Substitutions in a nanobody against a Peribacillus DUF2624 domain-containing protein

The target is a DUF2624 domain-containing protein from Peribacillus.

Target sequence: MKFYEMMVNQKINNIKRDELLKIGRQYGVILSPEHAEKIASILNGKNINIFDPQQRQQVIQNIAAIAGKKTALQIESIFNKLT

Starting nanobody, numbered sequentially rather than by an antibody scheme: QVQLQESGGGLVQAGGSLRLSCTTSGRNFIVAGMSWFRQAPGEEREFVGAIKHVEDRTDYADSVKGRFTISRDNAKNTFYLQMNSLKTEDTAVYYCAALVLSLDGDDWVDEYWGQGTQVTVSS

The two are predicted to dock like this:
């Protein structure tokens, strides 16, 4: 259990723009390169634990402020599959 | 690469029980979740239920709640769909689908599907 959570958090906290664009294509989330870069900067190096509901919700709110509510809900759906 | 193989399908009388298995194989991966779907001839594929890696949390379609149970056996890399109180309307090809986290670090998350197993419920 802890290894799985560590792996997911590690991938989230080290994610780059190009990886976000790739994930978006996989899950049908349409991201501009600009939005992908801004979202990556929210996530990268922040030591986020998406298994903590409060931290997860704060991240989704931050994404909504930068890339819009539709994009944030789509990303939240991906987080929900992992958590 | 990850492969999924369903087994345990067959012919069963209405009111009977059947257990399906979905065995995962491959290297350097963790299954984040496993879902079961079914498809009858001429119908769209229908969600049956799912189990998550986290706390083995389960969710089921309303049409099967109370009759079907999903479980896992990590030692055997196998997920089960226990089907009880079967009805003729449960007749379908059943598919398992896994959401897989790669340990190699090149890929983020990927979705894999089995080839399906036929379940036929006769009256």
């Amino acid at each position: 259990m802890k290894f799985y959570e560590m792996m997911v958090n590690q991938k989230i906290n080290n994610i780059k723009r190009d990886e976000l664009l790739k994930i978006g294509r996989q899950y049908g989330v349409i991201l501009s390169p600009e939005h992908a870069e801004k979202i990556a900067s929210i996530l990268n190096g922040k030591n986020i634990n998406i298994f903590d509901p409060q931290q997860r919700q704060q991240v989704i709110q931050n994404i909504a402020a930068i890339a819009g509510k539709k994009t944030a809900l789509q990303i939240e759906s991906i987080f929900n599959k992992l958590t | 690469q990850v492969q999924l193989q369903e087994s345990g399908g067959g012919l069963v009388q209405a009111g009977g029980s059947l257990r399906l298995s979905c065995t995962t194989s491959g290297r350097n991966f963790i299954v984040a979740g496993m879902s079961w779907f079914r498809q009858a001839p001429g119908e769209e594929r229908e969600f049956v239920g799912a189990i998550k890696h986290v706390e083995d949390r389960t969710d089921y379609a309303d049409s099967v709640k109370g009759r079907f149970t999903i479980s896992r056996d990590n030692a055997k890399n196998t997920f089960y769909l226990q089907m009880n109180s079967l009805k003729t309307e449960d007749t379908a090809v059943y598919y398992c689908a896994a959401l897989v986290l790669s340990l190699d670090g090149d890929d983020w998350v990927d979705e894999y599907w089995g080839q399906g197993t036929q379940v036929t419920v006769s009256s």

All structures and binding effects described here are computed predictions, and none has been measured.

The first candidate, R57Y in the nanobody's CDR2, is predicted to be damaging. R57 hydrogen bonds to the backbone of target T83, whereas the tyrosine variant has no reliably modelled binding position. A rigid ring probably cannot reproduce the reach of arginine's flexible donor. The starting nanobody remains the reference, meaning the best design so far, on which each candidate is built and against which it is judged.

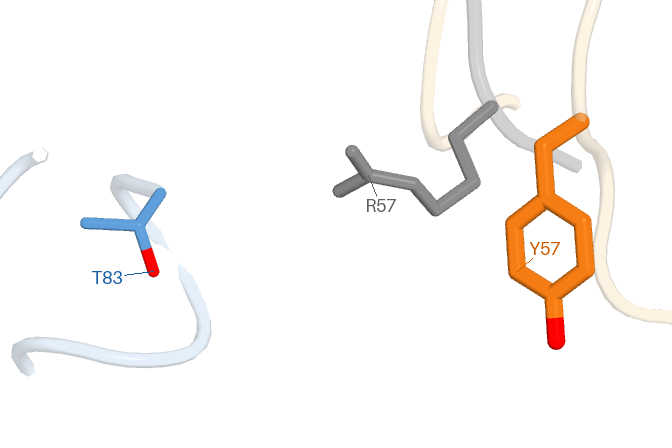
R57Y overlaid on the reference pose near target T83, with the old side chain gray, the new one orange and the target blue. Here and below, any dashes link polar atoms that lie close in one sampled model; the discussion ignores those that don't recur across predictions.

S102G, in CDR3, is predicted to be tolerated. This position hydrogen bonds to target K11 through its backbone, and glycine keeps that bond, suggesting that the serine side chain is dispensable. Binder D106 also ends up near the like-charged target E19. With no advantage, the substitution is not kept.

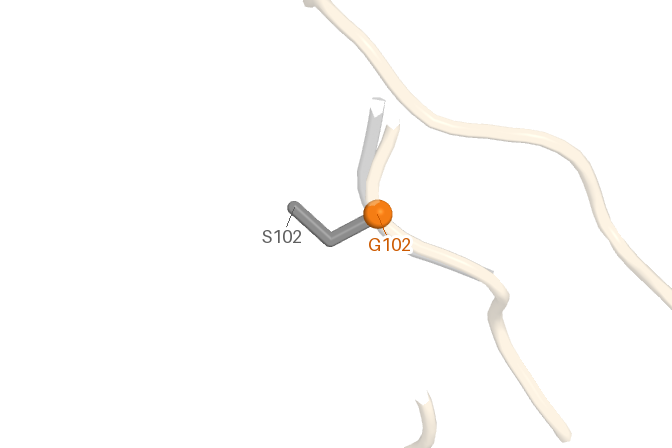
S102G, with no target residue close enough to be drawn.

Predicted affinity decreases with I30A. In CDR1, isoleucine rests against F3 and Y4 of the target's first helix, and the alanine variant cannot be placed with confidence. A lone methyl group is probably too small to cover those aromatic rings.

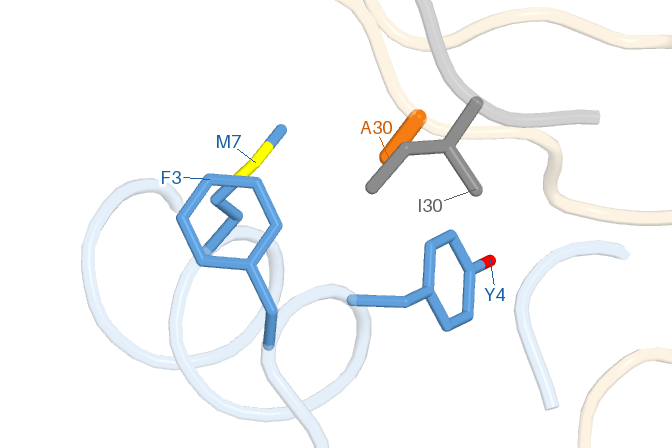
I30A with target F3, Y4 and M7.

W108L gives a predicted loss. The CDR3 tryptophan lies against target K11, I12 and I23, and with leucine the complex becomes uncertain. Leucine is still hydrophobic, so the breadth of the indole ring may be what matters.

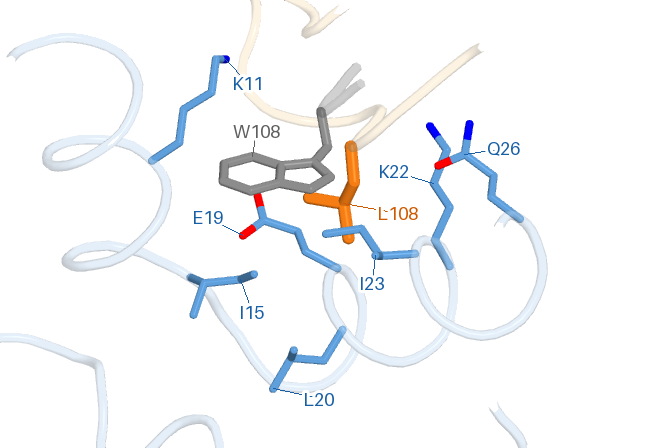
W108L overlaid on the reference pose, with target residues including K11, I15 and I23.

Back in CDR1, A32G is predicted to weaken binding. The alanine methyl touches target Y4, and no dependable arrangement emerges without it. Glycine may both leave a gap and loosen the loop.

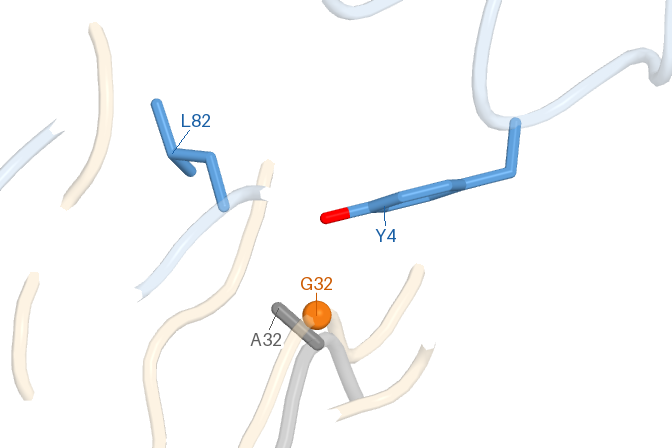
A32G with target Y4 and L82.

The next candidate, W108S, lowers predicted affinity. Tryptophan's contacts with target K11, I12 and I23 give way to a poorly defined complex. A small polar group seems unable to cover this largely nonpolar patch, which agrees with the size argument from leucine.

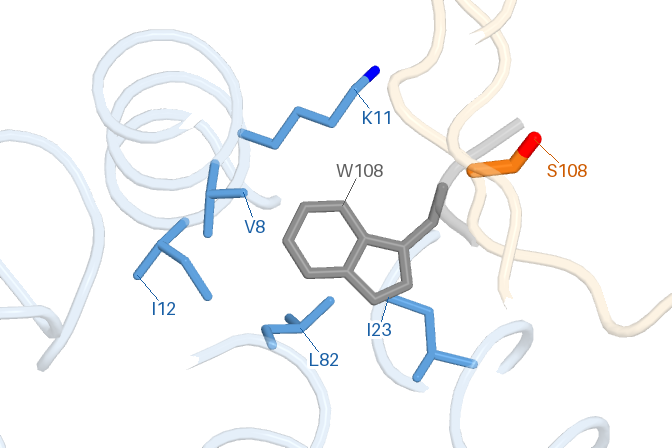
W108S overlaid on the reference pose, with target V8, K11, I12, I23 and L82.

A32M comes out as a predicted loss. Alanine fits beside target Y4, but the methionine variant finds no convincing placement. There may be too little room for a long side chain, even a flexible one.

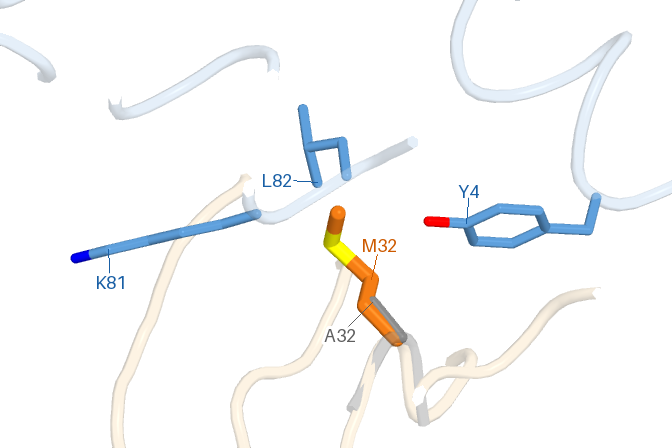
A32M overlaid on the reference pose, with target Y4, K81 and L82.

L101Y is predicted to be damaging. This CDR3 leucine sits along one face of a target helix, touching Y4, V8 and K11. Tyrosine's contacts cannot be assigned reliably, though a longer, flat side chain with a polar tip plausibly fits that surface less well.

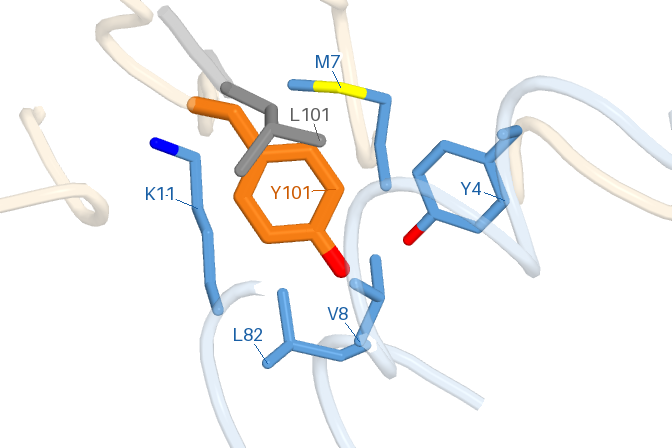
L101Y overlaid on the reference pose, with target Y4, M7, V8, K11 and L82.

With V54S, predicted affinity falls. The CDR2 valine touches both target Y4 and T83, spanning the two ends of the chain, while the serine variant has no well-defined pose. Serine probably offers too little nonpolar surface to bridge them.

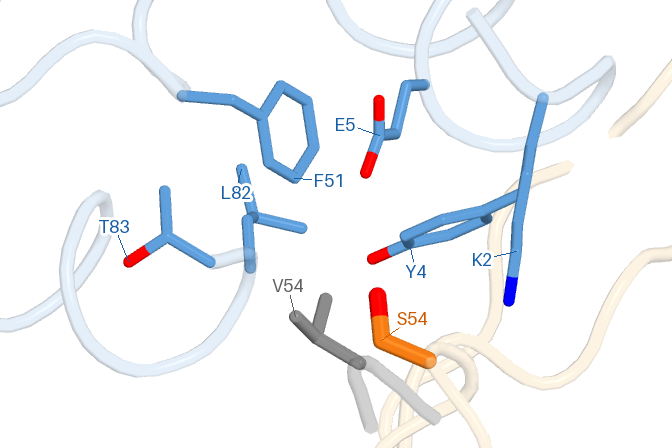
V54S with target residues including Y4, F51 and T83.

L99Y leaves predicted affinity about the same. Leucine, in CDR3, contacts target Y27 and K81, whereas tyrosine only grazes K81. Elsewhere, binder V109 gains a backbone hydrogen bond to target Y27 and a contact with L82, while binder L103 loses target F3. These shifts may offset each other, and the reference keeps L99.

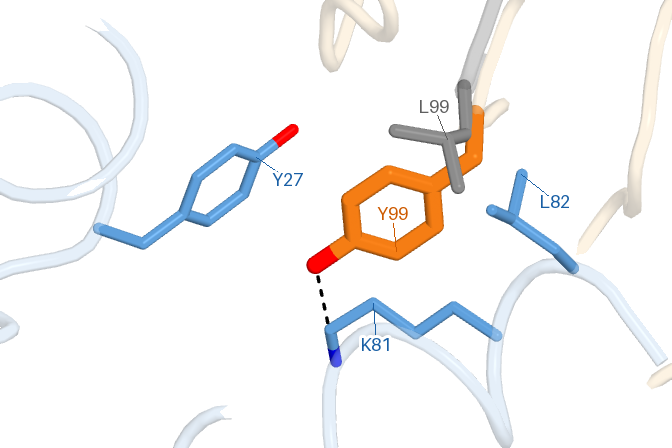
L99Y with target Y27, K81 and L82.

D106Q is predicted to be neutral. The CDR3 aspartate has no consistent partner on the target, and glutamine merely brushes target E19. The position appears peripheral, and D106 stays.

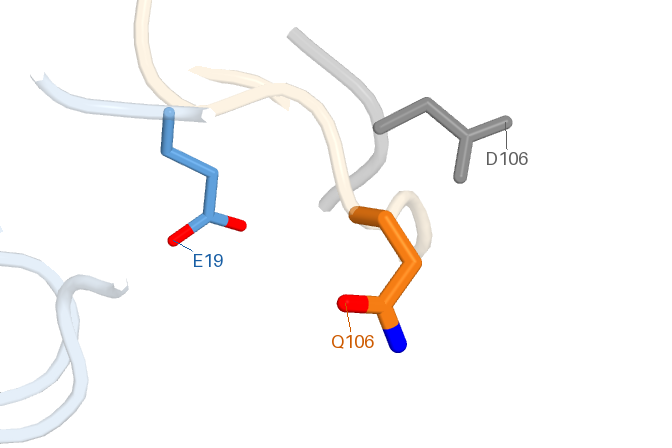
D106Q with target E19.

For D107W, the prediction is essentially no change. Aspartate makes a salt bridge with target K22 and a backbone hydrogen bond to K11. Tryptophan gives up both to lie against K22, and binder L103 loses its contact with target F3. Packing along the lysine may compensate for the lost polar bonds, but the substitution is not carried forward.

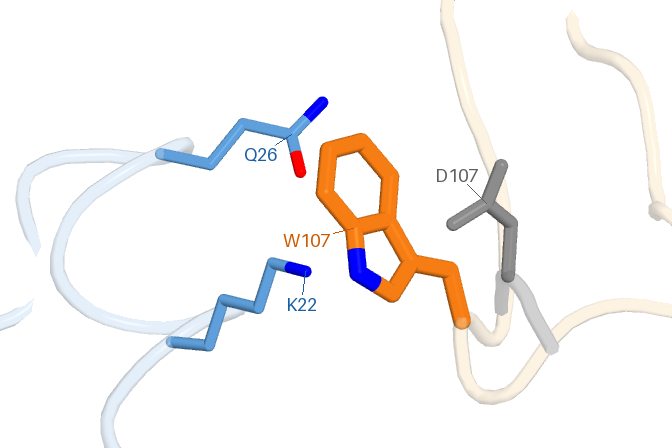
D107W with target K22 and Q26.

H53L, in CDR2, brings a predicted loss. Histidine leans on target Y4, and with leucine the binding geometry is unresolved. The contact may depend on a flat ring, on polarity or on both.

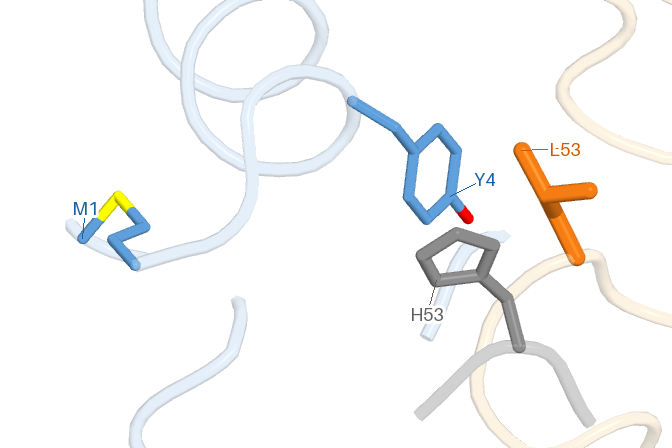
H53L with target M1 and Y4.

A32H is expected to reduce affinity. Alanine's contact with target Y4 has no trustworthy counterpart in the histidine model. As with methionine, crowding is a likely cause.

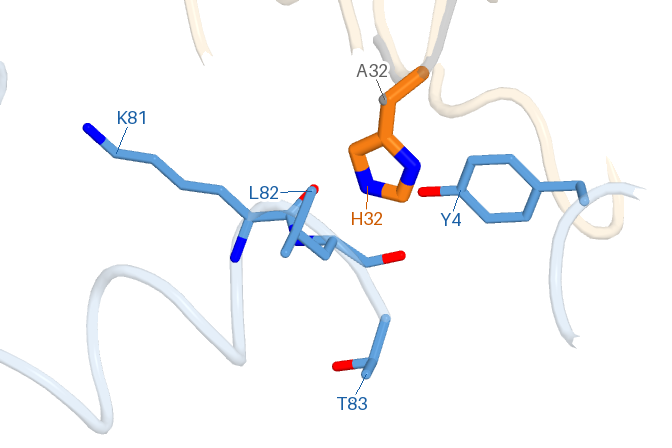
A32H overlaid on the reference pose, with target Y4, K81, L82 and T83.

Predicted affinity also decreases with A32L, which leaves the placement against target Y4 uncertain. Since glycine, methionine, histidine and leucine all fare worse than alanine, this spot seems to need a methyl group and to have little room for more.

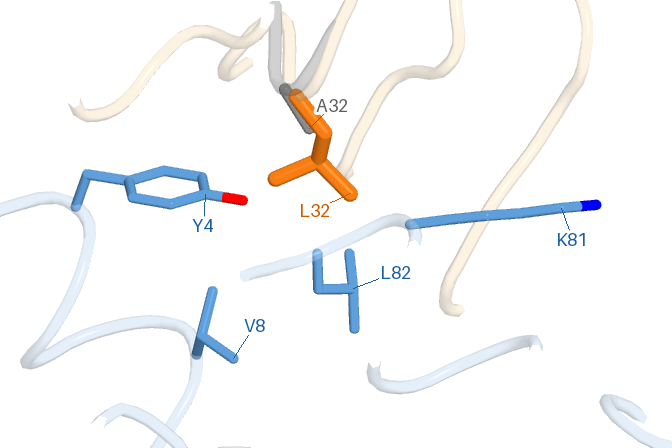
A32L overlaid on the reference pose, with target Y4, V8, K81 and L82.

H53F is predicted to be damaging. Phenylalanine retains a ring where histidine meets target Y4, yet yields no reliable complex. Taken with H53L, this suggests that histidine's compact shape or polar nitrogens matter beyond aromaticity. The reference is still the starting nanobody.

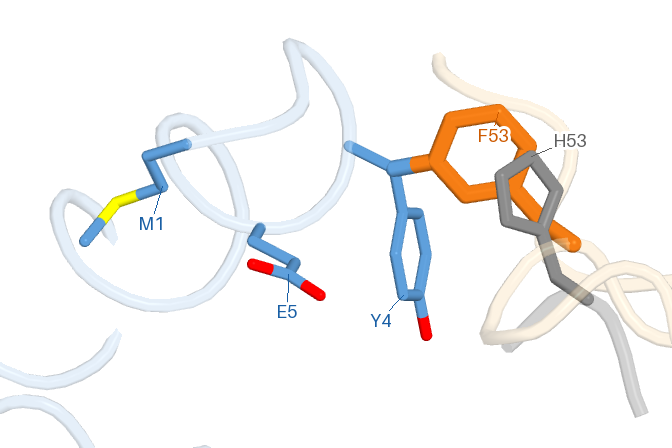
H53F with target M1, Y4 and E5.

V109L, in CDR3, produces a large predicted gain. Valine contacts target Y27, whereas leucine packs against L82 in the target's last helix, and binder L101 loses its contact with target K11. Leucine is one carbon larger and branches farther from the backbone, which probably lets it fill hydrophobic space that valine covers poorly. This candidate becomes the reference.

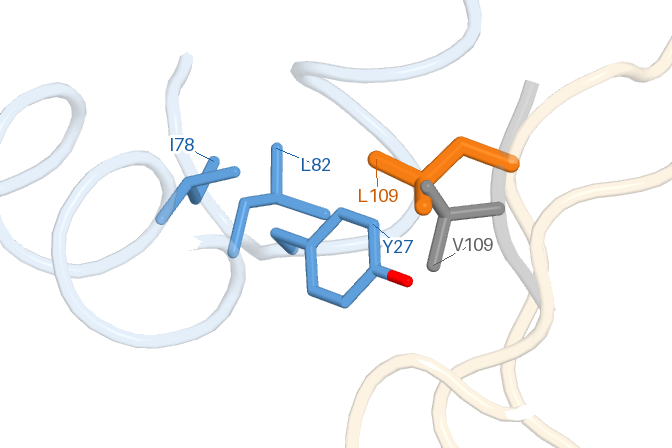
V109L with target Y27, I78 and L82.

On that background, D110K is predicted to be advantageous. In the reference, D110 hydrogen bonds to target Q26, while lysine makes only glancing contact with it. The contacts do not explain the improvement. K110 joins L109 in the reference.

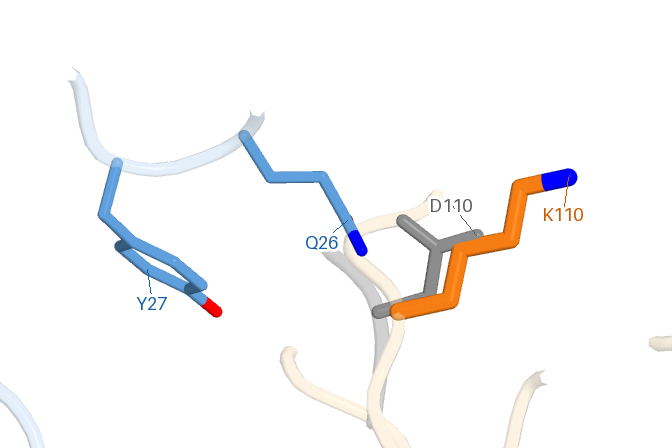
D110K with target Q26 and Y27.

Adding G33R in CDR1 increases predicted affinity. Glycine has no steady target contact, while arginine lies against target K81. This brings two positive charges close together, so the added packing between the long side chains presumably outweighs the repulsion. The substitution is kept.

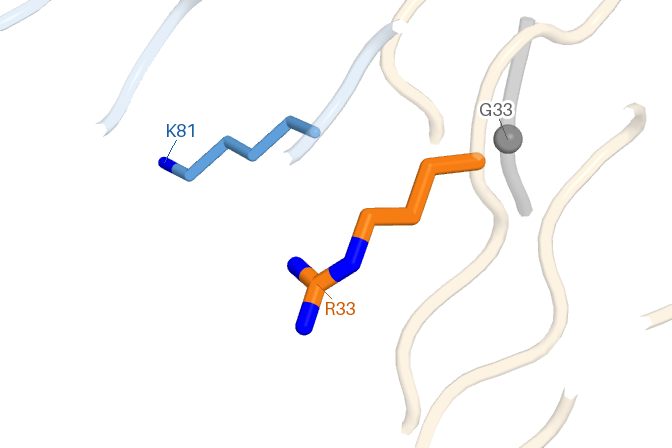
G33R with target K81.

The best design overall is G33R/V109L/D110K, with a confidently modelled interface and a large predicted gain over the start. In this complex, binder K110 packs against target Q26, and the backbones of binder L109 and E111 hydrogen bond to the same residue.

Final sequence: QVQLQESGGGLVQAGGSLRLSCTTSGRNFIVARMSWFRQAPGEEREFVGAIKHVEDRTDYADSVKGRFTISRDNAKNTFYLQMNSLKTEDTAVYYCAALVLSLDGDDWLKEYWGQGTQVTVSS

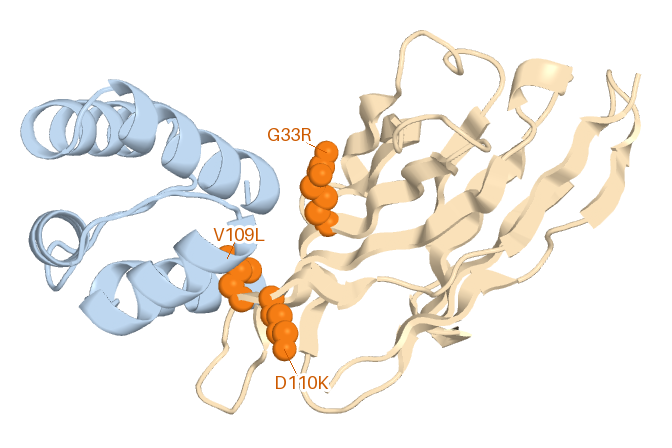
The whole final complex, with the target pale blue, the binder pale orange and the side chains of G33R/V109L/D110K as orange spheres.

The predictions favor a binder that fits closely around target Y4 and its helix, using hydrophobic side chains at I30, V54 and L101, alanine at 32 and histidine at 53. They also favor a broad tryptophan at binder 108 against target K11, I12 and I23, and leucine at 109 reaching target L82, the source of the largest predicted gain. Near the target's C-terminus, long arginines suit binder positions 33 and 57, one packing against K81 and the other bonding to the T83 backbone. Lysine is preferred to aspartate at binder 110, for unclear reasons.

Binder positions 99, 102, 106 and 107 each tolerate the one substitution tried, without predicted benefit. The changes to avoid, by these predictions, are shrinking I30 or W108, putting serine at 54, making A32 smaller or bulkier, replacing H53 with a purely hydrophobic residue, and introducing tyrosine at 57 or 101.